Student: The target is the TubC N-terminal docking domain-containing protein from Bacillaceae.

Target sequence: MICSILRQVEQYGSVLSKEGDRLKVENPGALPDLLKQQIRLHKPKLLEYFSLEEQARNSGWLVYPYGECFEKHVALYSYVFIFAEQNDTYTVWRGTWHDNSHPSKEKIIVEMVDLKTALQRAENYVKWFQK

Starting nanobody, numbered sequentially: QVQLQESGGGLVQAGGSLRLSCAASGRTLSSYTTGWFRQAPGKEREFVAAVIKYVDKTYNADSVKGRFTISRDNAKNTVSLQMNSLKPEDTAVYYCAATRSLRLTLENVDYWGQGTQVTVSS

The two are predicted to dock like this:
């Protein structure tokens, strides 16, 4: 739902962002009424998402468009990812790729959790891994 | 929805190469883990290779490791399978498949292509 809303807003040539405790919609006239209603309905979740996105960026995560993926390069060939799933859940996955054909190591750290939990679990894993 | 169209199948001699392509319409493949399954006559459909959604990381079945390479072209909205050192046991119908999940499995495929025949002769 969050990723879908962010994607649709861009598809109509608009931008959704957080400004303090408020959502900001640039060019709101470009958005269909149904999409505006979805933004209003999910305002608390959207605000939480933007807060978590900012925290992730400040902690060194690369954030993909629409919050679909968060990536941290944790060693020469090793990465930790947070992937958006359906229903506003996320999966934390780590892998080591010496080439692009098969990972030499990989592990699901946690799956189908909210973004706050995914970030906490991913950061805890990164700290352990880099100890 | 997403519609998947395979191309590039055919007849090739053992040791030869083929490149399969899967073109998508409707939505961008970058948000889907996309890959290939294959089904030989009288056998169950089996996983071949996939490229992970959003990132350029891939994984292959053991039986094709080192011989097949999967890649995604986001600009063309296609996924390709380069098949080298082909063996008669690679003969099958190859199906493009896409999932919104992280891993591509038979149980979680959201969209299937029609399939393309690959025949490897001795």
């Amino acid at each position: 739902m969050i990723c879908s809303i962010l994607r649709q807003v861009e598809q109509y040539g608009s931008v959704l962002s957080k400004e303090g405790d408020r959502l900001k919609v640039e060019n709101p006239g470009a958005l269909p009424d149904l999409l505006k209603q979805q933004i209003r309905l999910h305002k608390p979740k959207l605000l939480e998402y933007f807060s978590l996105e900012e925290q992730a960026r400040n902690s060194g995560w690369l954030v993909y468009p629409y919050g679909e993926c968060f990536e941290k390069h944790v060693a020469l060939y090793s990465y930790v990812f947070i992937f958006a799933e359906q229903n506003d859940t996320y999966t934390v996955w780590r892998g080591t790729w010496h080439d692009n054909s098969h990972p030499s190591k990989e592990k699901i750290i946690v799956e189908m959790v909210d973004l706050k939990t995914a970030l906490q679990r991913a950061e805890n894993y990164v700290k352990w891994f880099q100890k | 929805q997403v519609q998947l169209q395979e191309s590039g199948g055919g007849l090739v001699q053992a040791g030869g190469s083929l490149r399969l392509s899967c073109a998508a319409s409707g939505r961008t493949l970058s948000s889907y883990t996309t890959g290939w399954f294959r089904q030989a006559p009288g056998k169950e459909r089996e996983f071949v290779a996939a490229v992970i959604k959003y990132v350029d990381k891939t994984y292959n079945a053991d039986s094709v490791k080192g011989r097949f390479t999967i890649s995604r072209d986001n600009a063309k909205n296609t996924v390709s399978l380069q098949m080298n050192s082909l063996k008669p046991e690679d003969t099958a119908v190859y199906y493009c498949a896409a999932t919104r999940s992280l891993r591509l499995t038979l149980e979680n495929v959201d969209y299937w292509g029609q399939g393309t025949q690959v025949t490897v002769s001795s």

Tutor: All structures and binding changes here come from computer prediction, not laboratory measurement.

Student: The first variant changes the binder's T to I at position 28, S to L at position 101 and L to G at position 102. Only L102 has steady contacts, with target F83 and W93. What happens?

Tutor: It ranks about the same, so the starting design remains the current lead. The pose shifts: G102 only grazes the target, L101 meets target E85, and I28 makes no steady contact. New contacts, including binder Y59 against target W93, may offset the lost leucine.

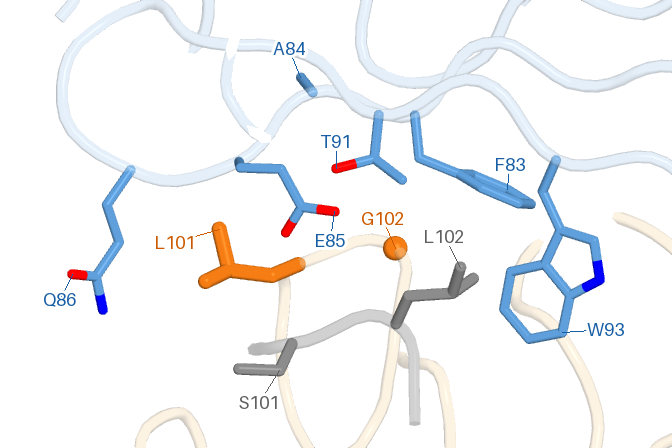
Binder L to G at position 102 and S to L at position 101 near target F83, E85 and W93, with old side chains gray, new ones orange and target residues blue. The close-ups each come from a single predicted structure, whose polar contacts are dashed; the text goes by what most predictions agree on, which may be fewer bonds.

Student: What about Y to F at position 32, a CDR1 residue with no steady target contact?

Tutor: The ranking is essentially unchanged. F32 also stays clear, so the missing hydroxyl probably matters little to the interface.

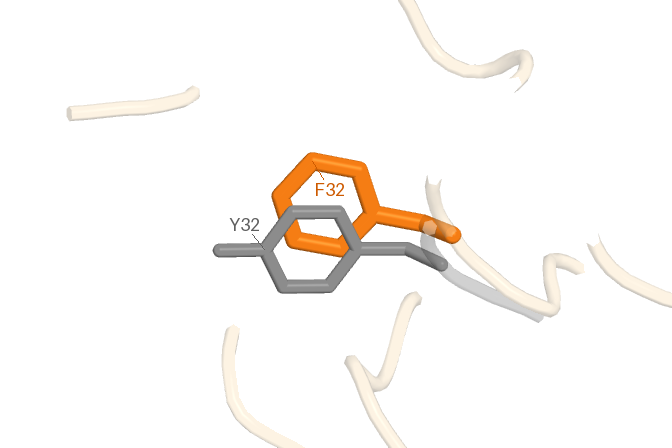
Y to F at position 32, with no target residue close enough to draw.

Student: Next come K to I at position 53, K to Y at position 57 and L to I at position 102. K53 touches target F83, hydrogen-bonds to A84's backbone and salt-bridges E85. K57 lies against target Y79, F81 and W97, and L102 against F83 and W93.

Tutor: The calculation disfavors this variant and cannot place it reliably. Losing positive charges near an acidic surface could hurt, but no single mutation can be blamed.

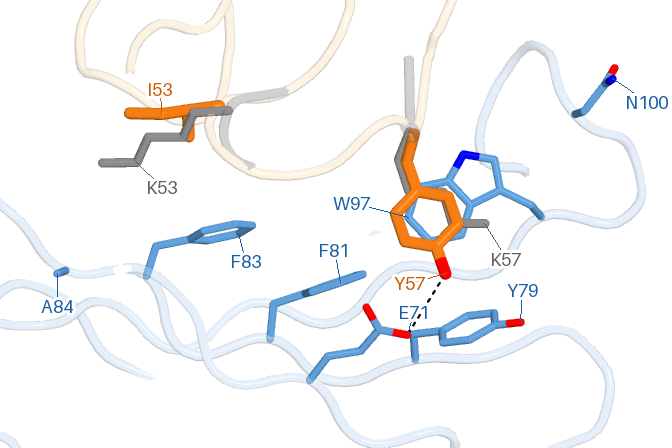
K to Y at position 57 and K to I at position 53, with target Y79, F81, F83 and W97.

Student: And Y to H at position 54? This CDR2 tyrosine rests against target Y64, E68, C69 and F83.

Tutor: That is predicted to diminish binding, and the pose becomes uncertain. Histidine's smaller, more polar ring probably covers this largely hydrophobic patch less well.

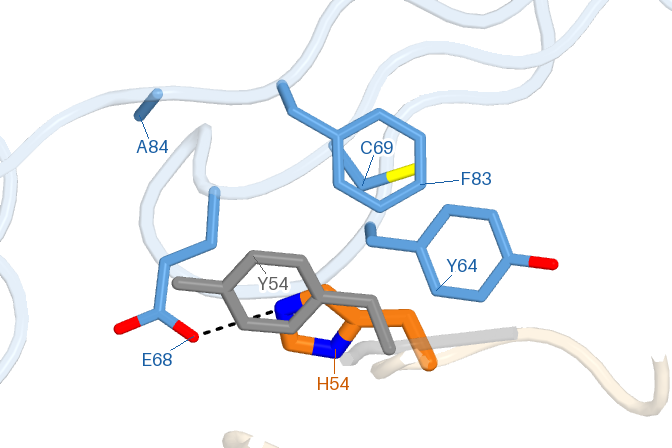
Y to H at position 54, beside target Y64, E68, C69 and F83.

Student: Suppose we combine Y to A at position 59 with R to Y at position 100. Y59 touches target P103, and R100, in CDR3, touches target Q86.

Tutor: The pair ranks worse. A59 merely brushes target S101 and P103, while Y100 has no steady partner. Aromatic rings sit well against proline, so losing one may be the cost, though both mutations remove contacts.

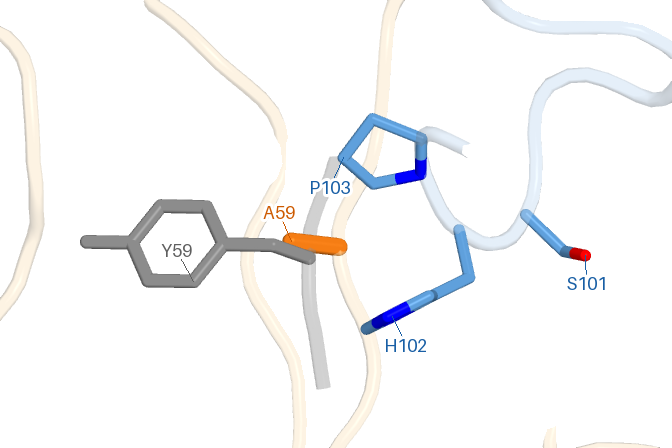
Y to A at position 59, near target S101, H102 and P103.

Student: How about just R to Q at position 100, the residue touching target Q86?

Tutor: The calculation has no real preference. Q100 loses that contact, suggesting it is dispensable and making position 59 the likelier cause of the previous drop.

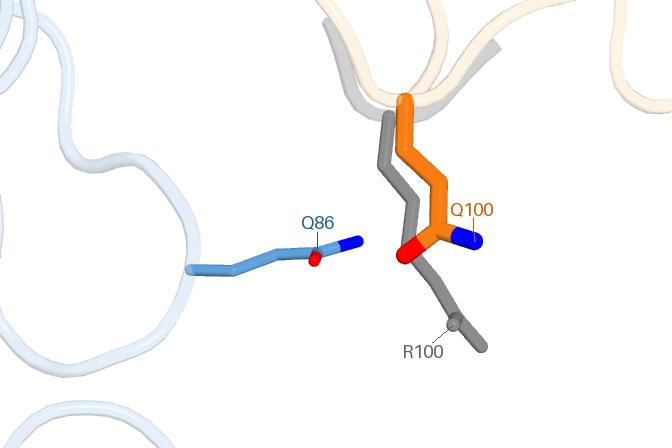
R to Q at position 100, with target Q86.

Student: V55, in CDR2, sits against target Y64 and F81. What does V to F at position 55 do?

Tutor: It is predicted to diminish binding, with no dependable pose. The surroundings suit a hydrophobic residue, but a phenyl ring may be too bulky.

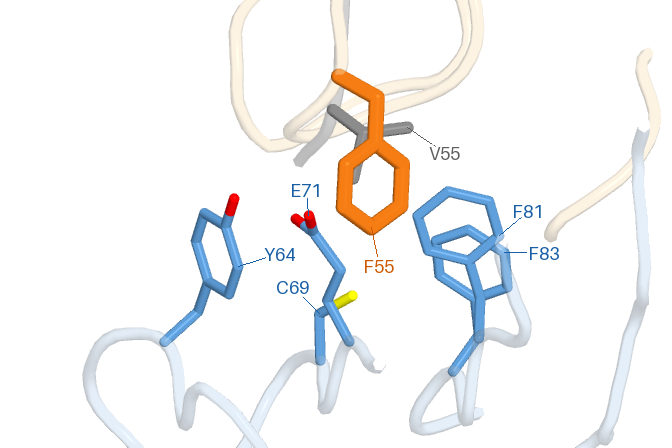
V to F at position 55, among target Y64, C69, F81 and F83.

Student: Then consider V to W at position 55, at that same site, with D to L at position 110, a CDR3 residue lacking steady contacts.

Tutor: This ranks far worse, and its placement is again unreliable. A still larger ring fits the crowding explanation, although position 110 could contribute.

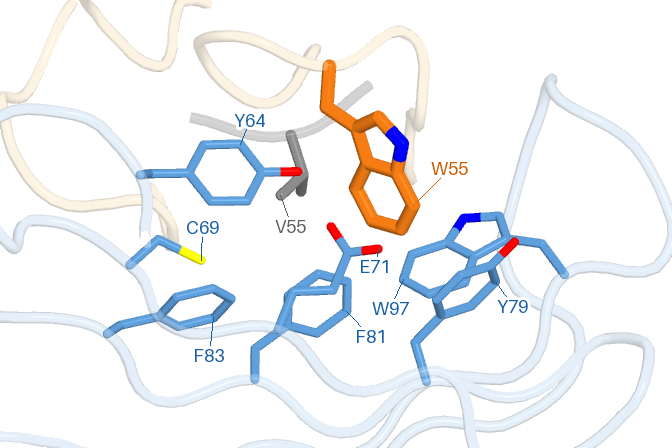
V to W at position 55, near target Y64, F81, F83 and W97.

Student: Another variant has K to G at position 53, T to I at position 58 and R to N at position 100. K53 engages target F83, A84 and E85, T58 hydrogen-bonds with target W97, N100 and S101, and R100 touches Q86.

Tutor: It is strongly disfavored, and no trustworthy pose emerges. Glycine cannot form a salt bridge and isoleucine lacks threonine's hydroxyl, so several polar links may fail together.

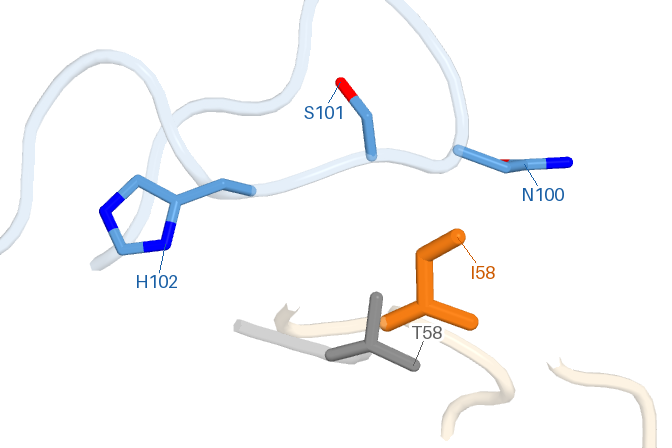
T to I at position 58, beside target N100, S101 and H102.

Student: What of I to L at position 52, K to R at position 57 and D to L at position 110? I52 contacts target F83 and W93, K57 contacts Y79, F81 and W97, and D110 has no steady partner.

Tutor: Together they are predicted to boost binding, and all carry forward into the current lead. The pose shifts, bringing L52 against target F81 and W97. R57 salt-bridges target E71, hydrogen-bonds to Y79 and lies against Y79 and W97. Binder F47 gains target H102, while K53 loses its bond to A84. Arginine's flat, charged tip plausibly suits aromatics beside an acid, but the credit cannot be divided, even though L110 makes no steady contact.

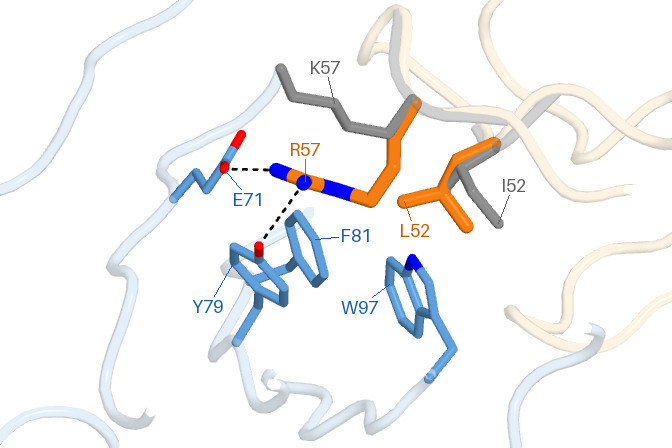
K to R at position 57 and I to L at position 52 near target E71, Y79, F81 and W97, with the earlier binder overlaid on the variant's pose.

Student: Y59 now lies along the target loop from N100 to P103. How does Y to K at position 59 fare?

Tutor: It ranks far worse, leaving the pose in doubt. A flexible, charged chain probably cannot replace the broad ring against this loop.

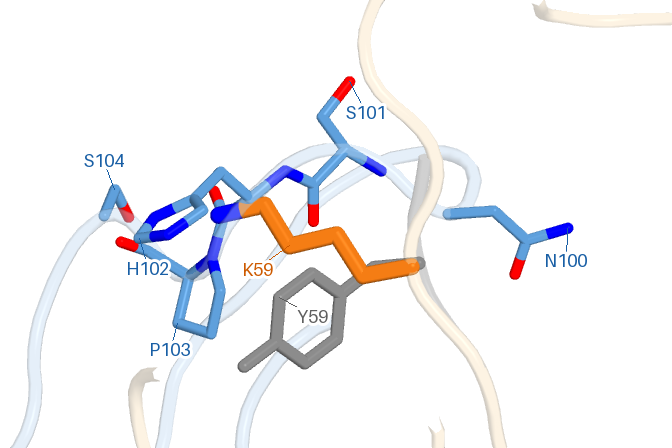
Y to K at position 59 near target N100 to S104, with the variant overlaid on the current lead's pose.

Student: And S to N at position 30 with Y to W at position 59? S30, in CDR1, just grazes target E68, and Y59 covers that same loop.

Tutor: The calculation favors this pair, which becomes the current lead. N30 still only grazes target E68, while W59 rests against target S101, H102 and P103. The broader ring is the likelier contributor, consistent with the alanine and lysine results, though it is not tested alone.

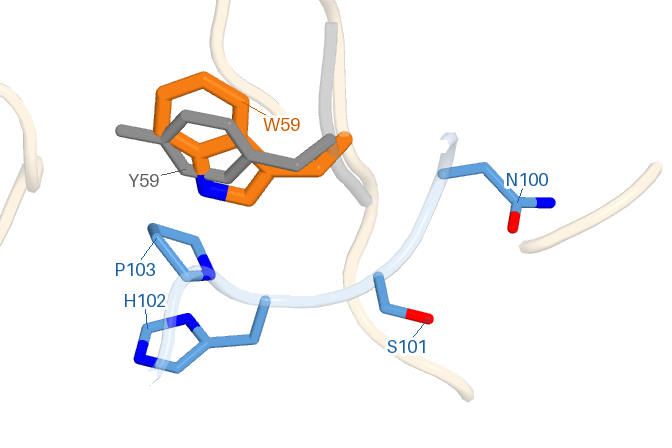
Y to W at position 59, alongside target N100, S101, H102 and P103.

Student: Now take R to K at position 27 and R to I at position 57. R27, in CDR1, brushes target Q86, while R57 touches target Y79 and W97 and hydrogen-bonds to Y79.

Tutor: Predicted binding diminishes. K27 has no steady contact, and I57 meets target Y79, F81 and W97 without the hydrogen bond. Hydrophobic contact alone may be insufficient at 57, although position 27 also changes.

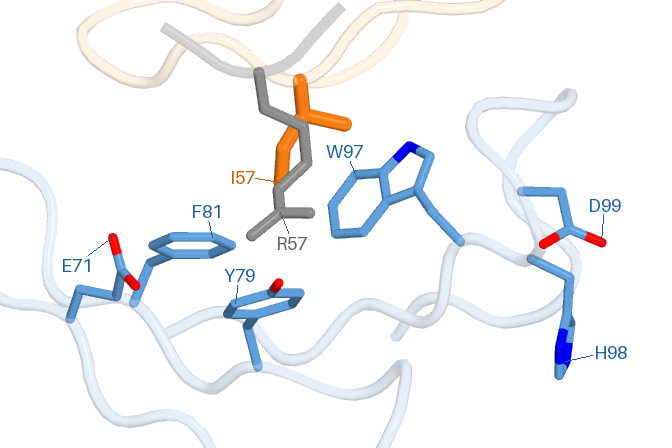
R to I at position 57, near target E71, Y79, F81 and W97.

Student: What happens with Y to L at position 54, V to F at position 55 and R to N at position 103? Y54 touches target E68, C69 and F83, and V55 touches Y64 and F81. R103, in CDR3, contacts and hydrogen-bonds with target P103 and E106.

Tutor: The calculation strongly disfavors them. L54 loses target E68, and N103 keeps a backbone bond to E106 but loses the bond to P103. F55 retains valine's partners, yet binder L52 loses target F81 and R57 loses Y79. Crowding at 55 might displace these neighbors, but any of the mutations could contribute.

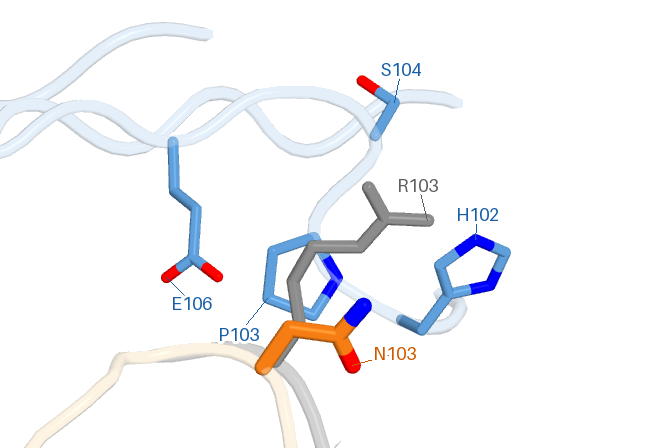
R to N at position 103, beside target H102, P103, S104 and E106.

Student: Consider K to R at position 53 with L to N at position 102. K53 now touches only target F83. L102 lies against target F83, W93, W97 and E106, with a backbone bond to E106.

Tutor: This variant ranks worse. R53 gains a salt bridge to target E85, but N102 keeps only F83 and W93. A polar amide may sit poorly among those rings, though the earlier glycine variant held level in a shifted pose with other mutations.

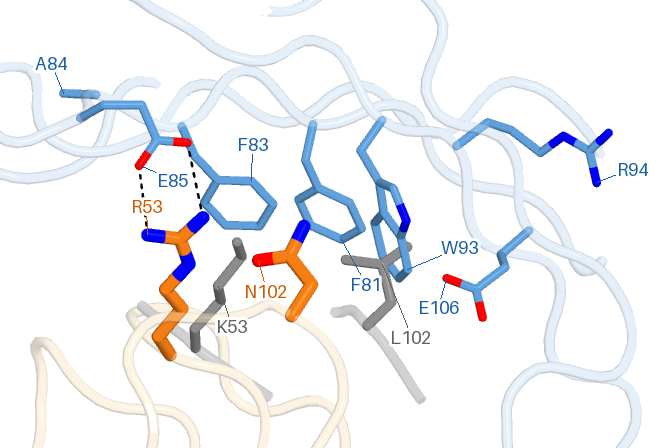
L to N at position 102 and K to R at position 53, near target F83, E85, W93 and E106.

Student: And K to R at position 53 by itself, again replacing the lysine against target F83?

Tutor: It is predicted to boost binding greatly and becomes the current lead. R53 keeps target F83, hydrogen-bonds to A84's backbone and salt-bridges E85. Binder L52 also gains target F83, and L104 forms a backbone bond to target H102. Arginine's reach probably lets it serve ring, backbone and acid together. This also points to asparagine at 102 as the previous variant's liability.

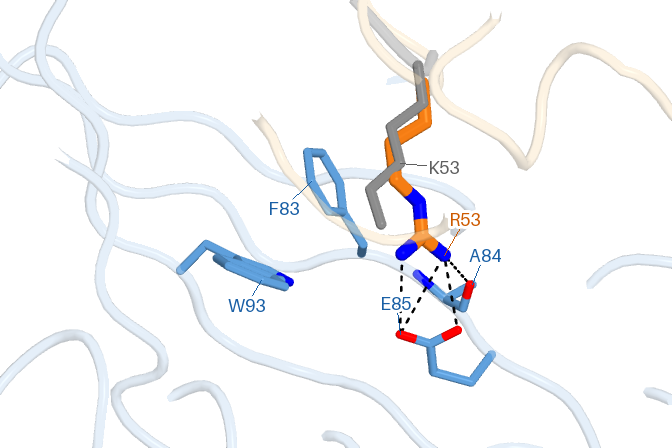
K to R at position 53, with target F83, A84, E85 and W93.

Student: Which design is best overall?

Tutor: This last one, which ranks far better than the start and has a confidently predicted interface. It carries N30, L52, R53, R57, W59 and L110.

Final sequence: QVQLQESGGGLVQAGGSLRLSCAASGRTLNSYTTGWFRQAPGKEREFVAAVLRYVDRTWNADSVKGRFTISRDNAKNTVSLQMNSLKPEDTAVYYCAATRSLRLTLENVLYWGQGTQVTVSS

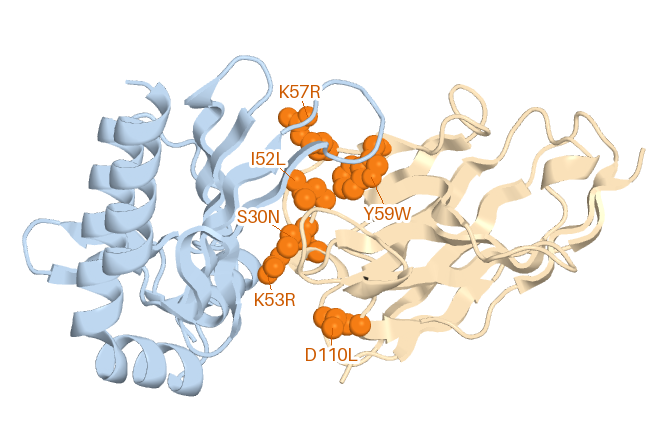
The final complex, with the target pale blue, the binder pale orange and side chains differing from the start as orange spheres.

Student: So what does this target want from a binder?

Tutor: The predictions favor hydrophobic cover for its aromatic face, bordered by positive charge. Binder L52 and L102 cover target F81, F83, W93 and W97 between them, with Y54 and a compact V55 alongside. Arginine is favored at 53, reaching target A84 and E85, and, less certainly, at 57 beside target Y79. Position 59 appears to want a broad aromatic against the target's N100 to P103 loop, while binder R103 and L104 hydrogen-bond along target H102 to E106.

Binder positions 32 and 100 tolerate the conservative mutations tried. The predictions argue against bulky rings at 55, histidine at 54, lysine at 59 and asparagine at 102 and, on evidence from combined mutations only, against removing the charge at 53 or 57.